# Minibinder mutations against a Phytophthora sulfhydryl oxidase

The target is a sulfhydryl oxidase from Phytophthora.

Target sequence: MGFFTRSMPDKEEKECPVNRETLGNATWALLHTMGLAYPDKPSPEYQAKARTFMETLALLYPCGYCAEDFQKEVAKNPPRVNSRTTFSLWLCEQHNLVSIKLDKPTFECTMANLEERWWTGKPGCQSEK

Starting binder: MKFDIKKYGYIDRILLEAYEFLEEVFKEQLKKEKDPKIRKMLKEFLEDLEEFVEEYLKRRRKR

Co-folded model of the target and the binder:
């Protein structure tokens, strides 16, 4: 856990250890997008794949304490992979559990809020160039 | 880099940048991992991750 030390004057070094906050942000961006892209009526095979993906992520996550904690949460409350709605809300709930442990604000878990945040974006965020 | 970021809108770029970062993280982890069982898990995970991103882009264009 000490590998994220900010002792260097230059923040652009390529060989710095992975920033824990950056890793977390990228992971949640991927997971929320996965939930919003998930089928409304997934096949049993697709559901098994999603469960395996989440279990494997928990085992491999490159923060041992974080990984161990997430493994316990997944075992206690397995991913709800039976539909797009249940999976998206499950991911939101898991994200909030992490936010609470980090003393950060929680997110209001509704499909409308999740779609605005991670799928359609707020006005202005969709301005493409 | 596997995807040409310039060809995608803002929302898709968020996913693609996250994917690129995570792929690098897990690839670096794979380089260091010596346990054959864990190496196999990492390789399969990286394949699943790439497959998801490709599937997402297909679905995004349909909608």

All structures and effects on binding here are a model's predictions, not measurements.

Round 1. With L49→M in place, the binder is predicted to bind better than the starting design. Leucine and methionine, in the binder's second helix, both rest on target L30 and F53, so the unbranched methionine may simply fit this hydrophobic patch more comfortably. Binder D48 also gains a salt bridge to target K49, and binder R59 settles against target A37. The mutation is kept.

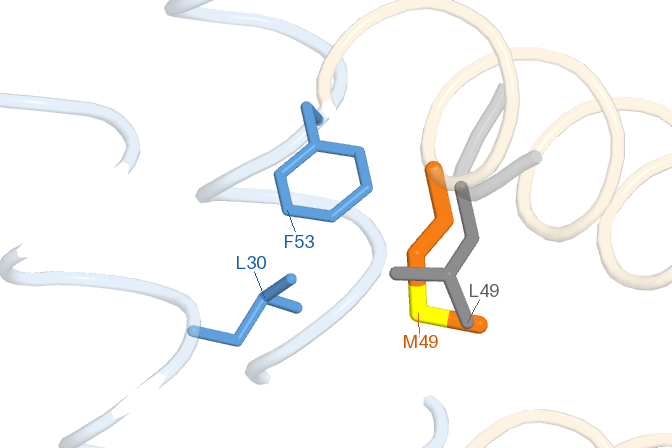
L49→M beside target L30 and F53, with the old side chain gray, the new one orange and target residues blue. In every panel, a dashed line is a polar contact in that particular model; the text follows the consensus of the predictions, so the two can differ.

Round 2. The Q29→F/F52→M variant is predicted to be far less able to bind than the best design so far. In the first helix, F29 lies against target L60 but cannot make glutamine's hydrogen bond to its backbone. In the second, M52 keeps target M34, K49 and F53 and adds A50, but loses the phenylalanine's contact with Y46. Either change could be responsible, and both are dropped.

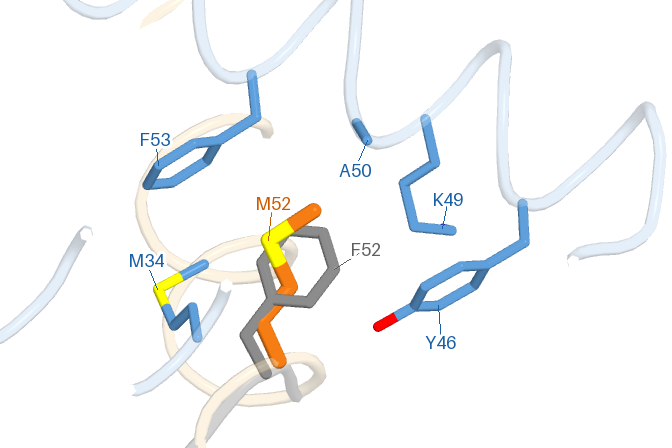
F52→M with target M34, Y46, K49, A50 and F53.

Round 3. If Y10→K is tested, it is expected to come out about level with the best design so far. The tyrosine, in the first helix, leans on target Q126, whereas lysine only brushes G124, C125 and S127. The ring's contact near the end of the target chain seems to contribute little. Y10 stays.

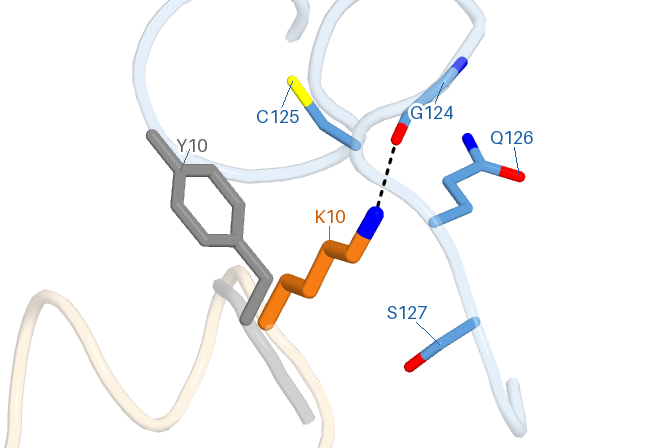
Y10→K near target G124, C125, Q126 and S127.

Round 4. Following M49→Q, the binder is predicted to bind less tightly. Glutamine is about as long as methionine and reaches the same target residues, L30 and F53. The likely cost is placing a polar amide against hydrophobic side chains that cannot replace its hydrogen bonds to water. M49 stays.

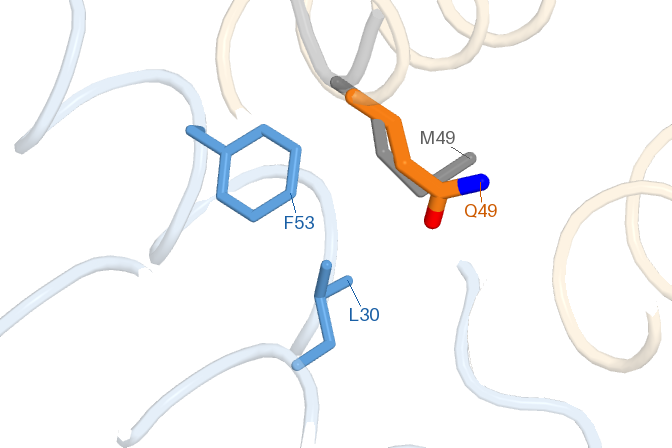
M49→Q with target L30 and F53.

Round 5. Introduced together, I11→L/Q29→R is a roughly neutral change for predicted binding. Leucine sits on target T120 as isoleucine does, while R29 gives up the backbone hydrogen bond to target L60 and only grazes that residue. Elsewhere, binder Y10, I38 and M41 pick up target C125, L60 and T56 respectively, and binder D48 leaves target F53. The hydrogen bond appears dispensable, though the new contacts may mask its loss. Neither mutation is kept.

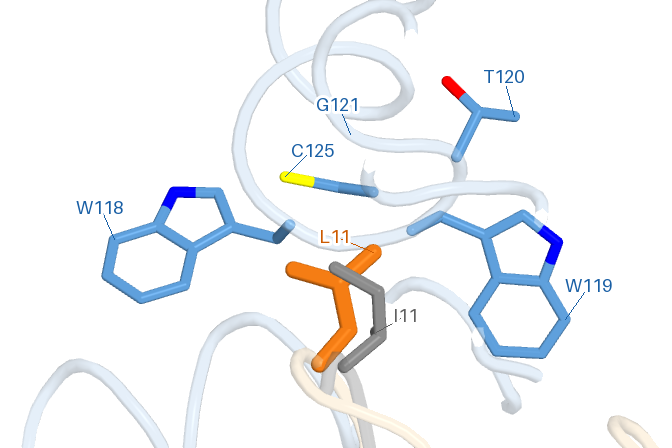
I11→L with target W118, W119, T120, G121 and C125.

Round 6. The A18→Y/R59→I form is modelled to grip the target about as tightly as the best design so far. In the first helix, Y18 keeps alanine's contact with target A26 and extends to A29. Late in the second helix, I59 rests on target W119, giving up arginine's packing and backbone hydrogen bond at A37 but also removing a positive charge near target R84. Binder Y56 loses target A37 as well. Gains and losses may cancel, and neither mutation is kept.

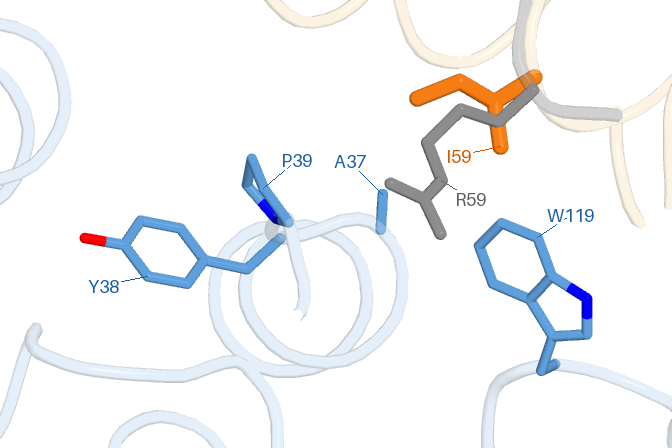
R59→I with target A37, Y38, P39 and W119.

Round 7. With E55→Q in place, predicted binding is about the same. The glutamate, in the second helix, scarcely reaches target Y46, and glutamine makes similarly faint contact with A37 and Y46. Binder Y10 gains target C125. The negative charge at position 55 apparently matters little, and the mutation is dropped.

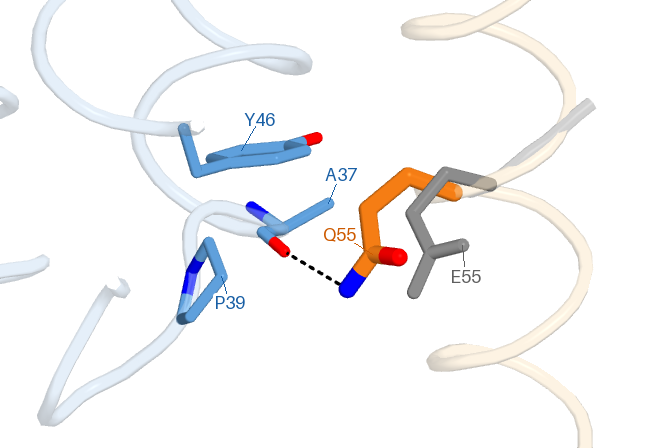
E55→Q near target A37, P39 and Y46.

Round 8. The L15→A variant is predicted to leave the binder better able to bind. Leucine in the first helix packs against target L30 and T33, while alanine keeps only T33, and the salt bridge from binder D48 to target K49 disappears. These losses do not explain the gain, although a smaller side chain might let the helix seat more easily. A15 joins M49 in the best design so far.

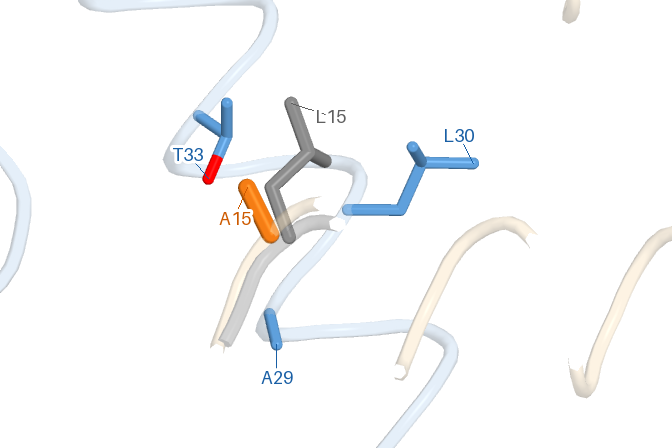
L15→A with target A29, L30 and T33.

Round 9. If A18→I is tested, it is expected to fall far behind the best design so far. Isoleucine still meets target A26, and binder D48 regains its salt bridge, but contacts go missing along the first helix: binder I11 loses target W119, A15 loses T33, and F26 loses L60. Size alone is an incomplete explanation, since tyrosine is tolerated here in round 6, albeit alongside R59→I and with L15 present. Branching right next to the backbone may push the helix out of position. A18 stays.

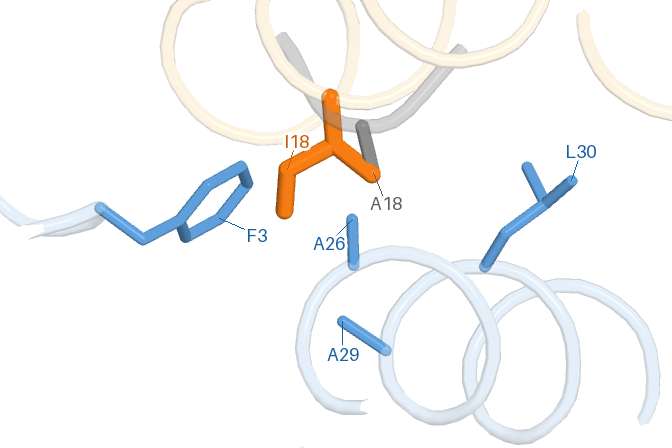
A18→I with target F3, A26, A29 and L30.

Round 10. Following K32→H/R59→W, the binder is predicted to bind far less tightly. Binder K32 forms a salt bridge with target E15, and R59 packs against target A37 and P39 while hydrogen bonding to the A37 backbone. Neither replacement finds a lasting partner, though binder F45 gains target L60. The lost salt bridge, the bulky tryptophan or both could be at fault, and the pair is dropped.

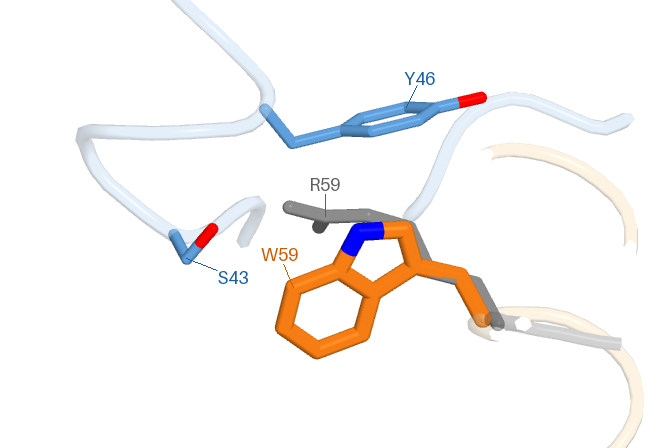
R59→W with target S43 and Y46, the old binder overlaid on the new pose.

Round 11. Introduced into this binder, M41→L is predicted to be about neutral for binding. Methionine, early in the second helix, lies on target L59, while the shorter leucine only skims T56, L59 and L60. Close packing at this end of the helix seems to count for little. M41 stays.

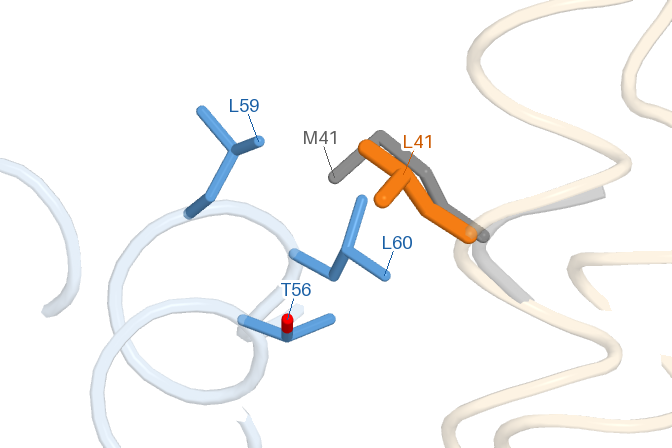
M41→L with target T56, L59 and L60.

Round 12. The R60→E form is modelled to grip the target less tightly. Near the binder's C-terminus, arginine both packs against target W119 and donates a hydrogen bond to its backbone. Glutamate is shorter, cannot donate that bond and hardly reaches the tryptophan, which probably accounts for the setback. A new contact between binder V25 and target V18 does not make up for it. R60 stays.

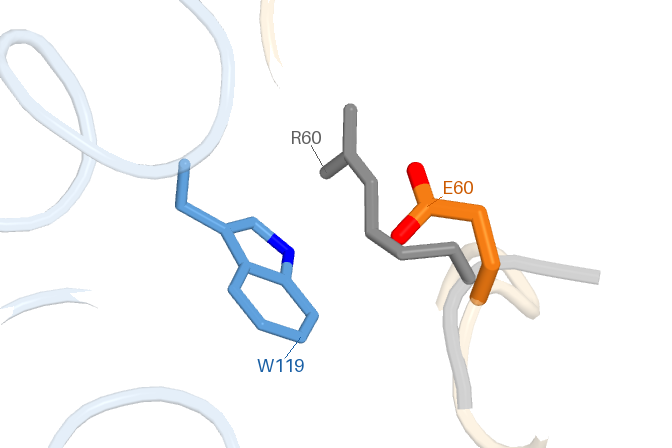
R60→E beside target W119.

Round 13. With M49→W in place, the binder is predicted to bind far worse. Tryptophan still touches target L30 and F53, so the identity of its partners does not explain the drop. Taken with leucine, methionine and glutamine, the result suggests a site that favors a medium-sized hydrophobic side chain and has too little room for a rigid double ring. M49 stays.

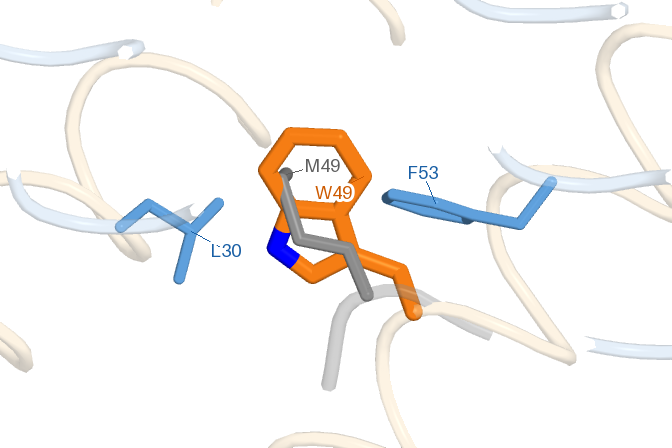
M49→W with target L30 and F53.

Round 14. The M1→K/E55→Y variant is predicted to be better able to bind. Neither residue at position 1 makes a stable contact with the target, but Y55 packs against target P39, where glutamate only grazes Y46. Binder Y10 and F45 also gain target Q126 and L60 respectively, and the D48 salt bridge to target K49 returns. Aromatic rings pair well with proline, making Y55 a plausible contributor, but the two mutations are not tested separately. Both are carried forward.

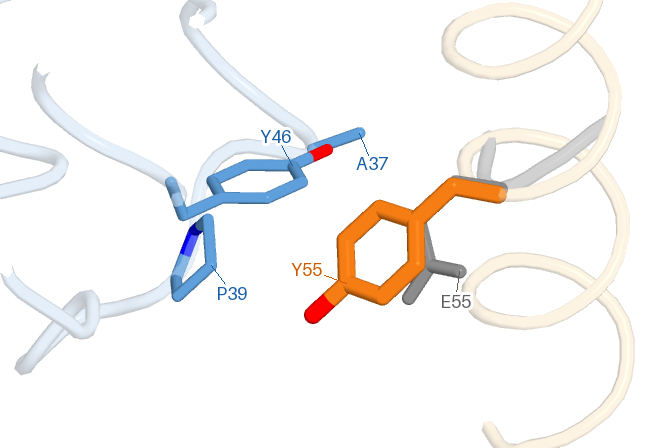
E55→Y with target A37, P39 and Y46.

Round 15. If R59→K is tested, it is expected to finish about level with the best design so far. Like arginine, lysine hydrogen bonds to the backbone of target A37 and Y38, packs on A37 and sits near the like charge of R84. It adds a contact with target W119, and binder F21 gains target V18. Either long, basic side chain seems able to serve these backbone oxygens. R59 stays.

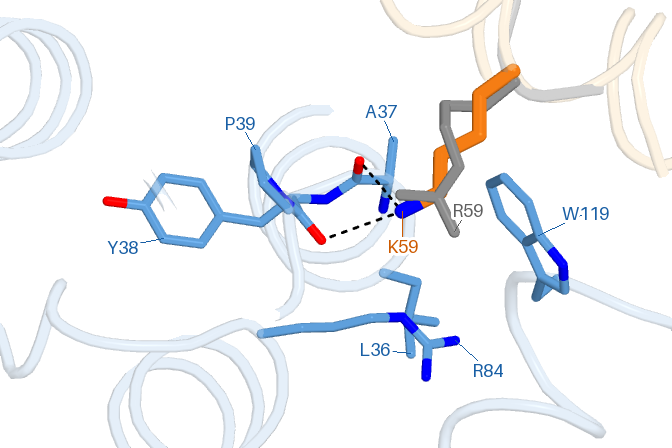
R59→K with target L36, A37, Y38, P39, R84 and W119.

Round 16. Following F52→Y, the binder is predicted to bind less tightly. Phenylalanine nestles among target M34, Y46, K49, A50 and F53, and tyrosine retains only M34. The pocket probably has no good place for the added hydroxyl, forcing the ring to shift. New contacts from binder I14 to target W118 and binder A18 to target L30 do not compensate. F52 stays.

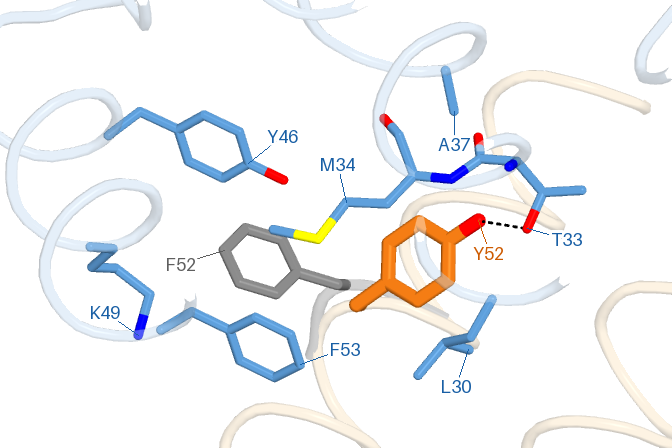
F52→Y with target L30, T33, M34, A37, Y46, K49 and F53.

Round 17. Introduced again, now with K1 and Y55 present, M41→L is about neutral for predicted binding. Leucine once more trades methionine's packing on target L59 for glancing contact with T56, L59 and L60, while binder F21 gains target V18 and binder Q29 gains target P62. The agreement with round 11 suggests that this position accepts either residue. M41 stays.

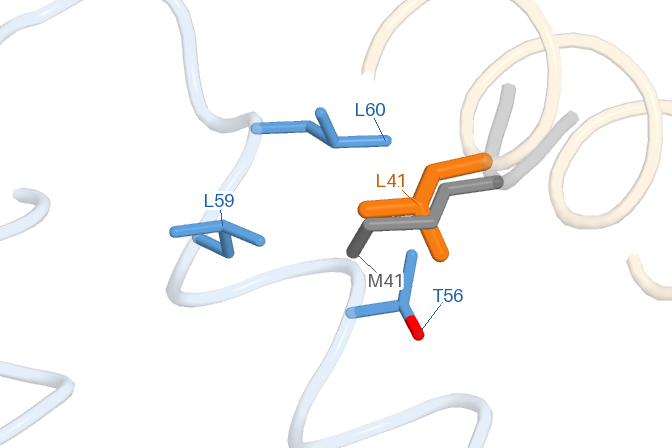
M41→L beside target T56, L59 and L60.

Round 18. The L22→S form is modelled to grip the target far less tightly. From the middle of the first helix, leucine covers target A26, T27 and L30, which the small, polar serine hardly reaches. Binder A18 gains target A29 and L30 and binder I11 gains target T120, while binder Y10 loses target Q126. The rearrangement apparently cannot replace a central hydrophobic anchor. L22 stays.

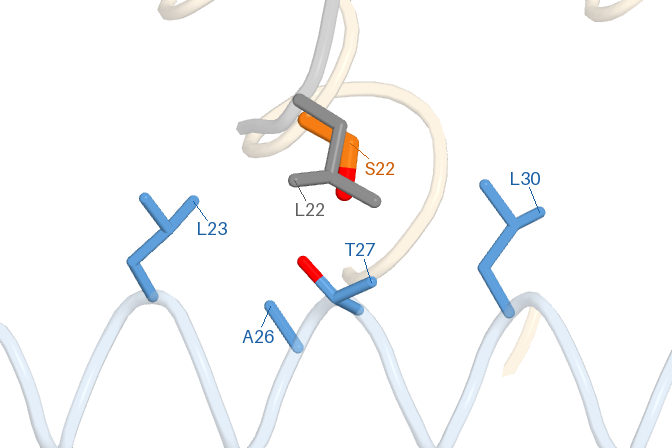
L22→S with target L23, A26, T27 and L30.

The best design overall comes from round 14 and carries M1→K/L15→A/L49→M/E55→Y. It is predicted to bind far better than the starting design, and its interface is modelled with confidence.

Final binder: KKFDIKKYGYIDRIALEAYEFLEEVFKEQLKKEKDPKIRKMLKEFLEDMEEFVEYYLKRRRKR

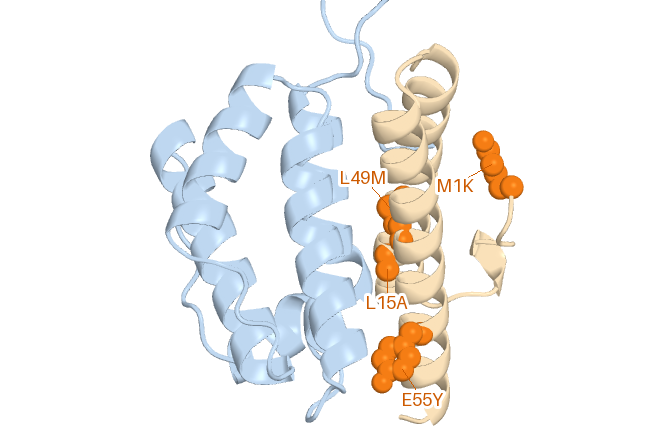
The final complex, with the target pale blue, the binder pale orange and side chains that differ from the start as orange spheres.

The predictions favor a well-fitted hydrophobic core on the target's helices. It uses leucine at binder position 22 against target A26, T27 and L30, methionine at 49 against L30 and F53, and phenylalanine at 52 in the pocket between M34, Y46 and F53. Binder F21, V25, F26, L42, F45 and Y56 extend this surface but are never varied. Alanine is favored over leucine at binder position 15 and over isoleucine at 18.

Around the core, the predictions favor arginine at binder position 60 for the ring and backbone of target W119. Arginine or lysine at 59 suits the backbone of target A37 and Y38, and tyrosine at 55 may help by covering target P39. Binder positions 10 and 41 tolerate the replacements tried. The salt bridge from binder D48 to target K49 comes and goes without tracking the outcome.

The changes predicted to hurt on their own are serine at binder position 22, glutamine or tryptophan at 49, tyrosine at 52, isoleucine at 18 and glutamate at 60. Q29→F/F52→M and K32→H/R59→W are disfavored as pairs. On this target, the predictions favor side chains whose shape and polarity match each site over those that merely touch more of it.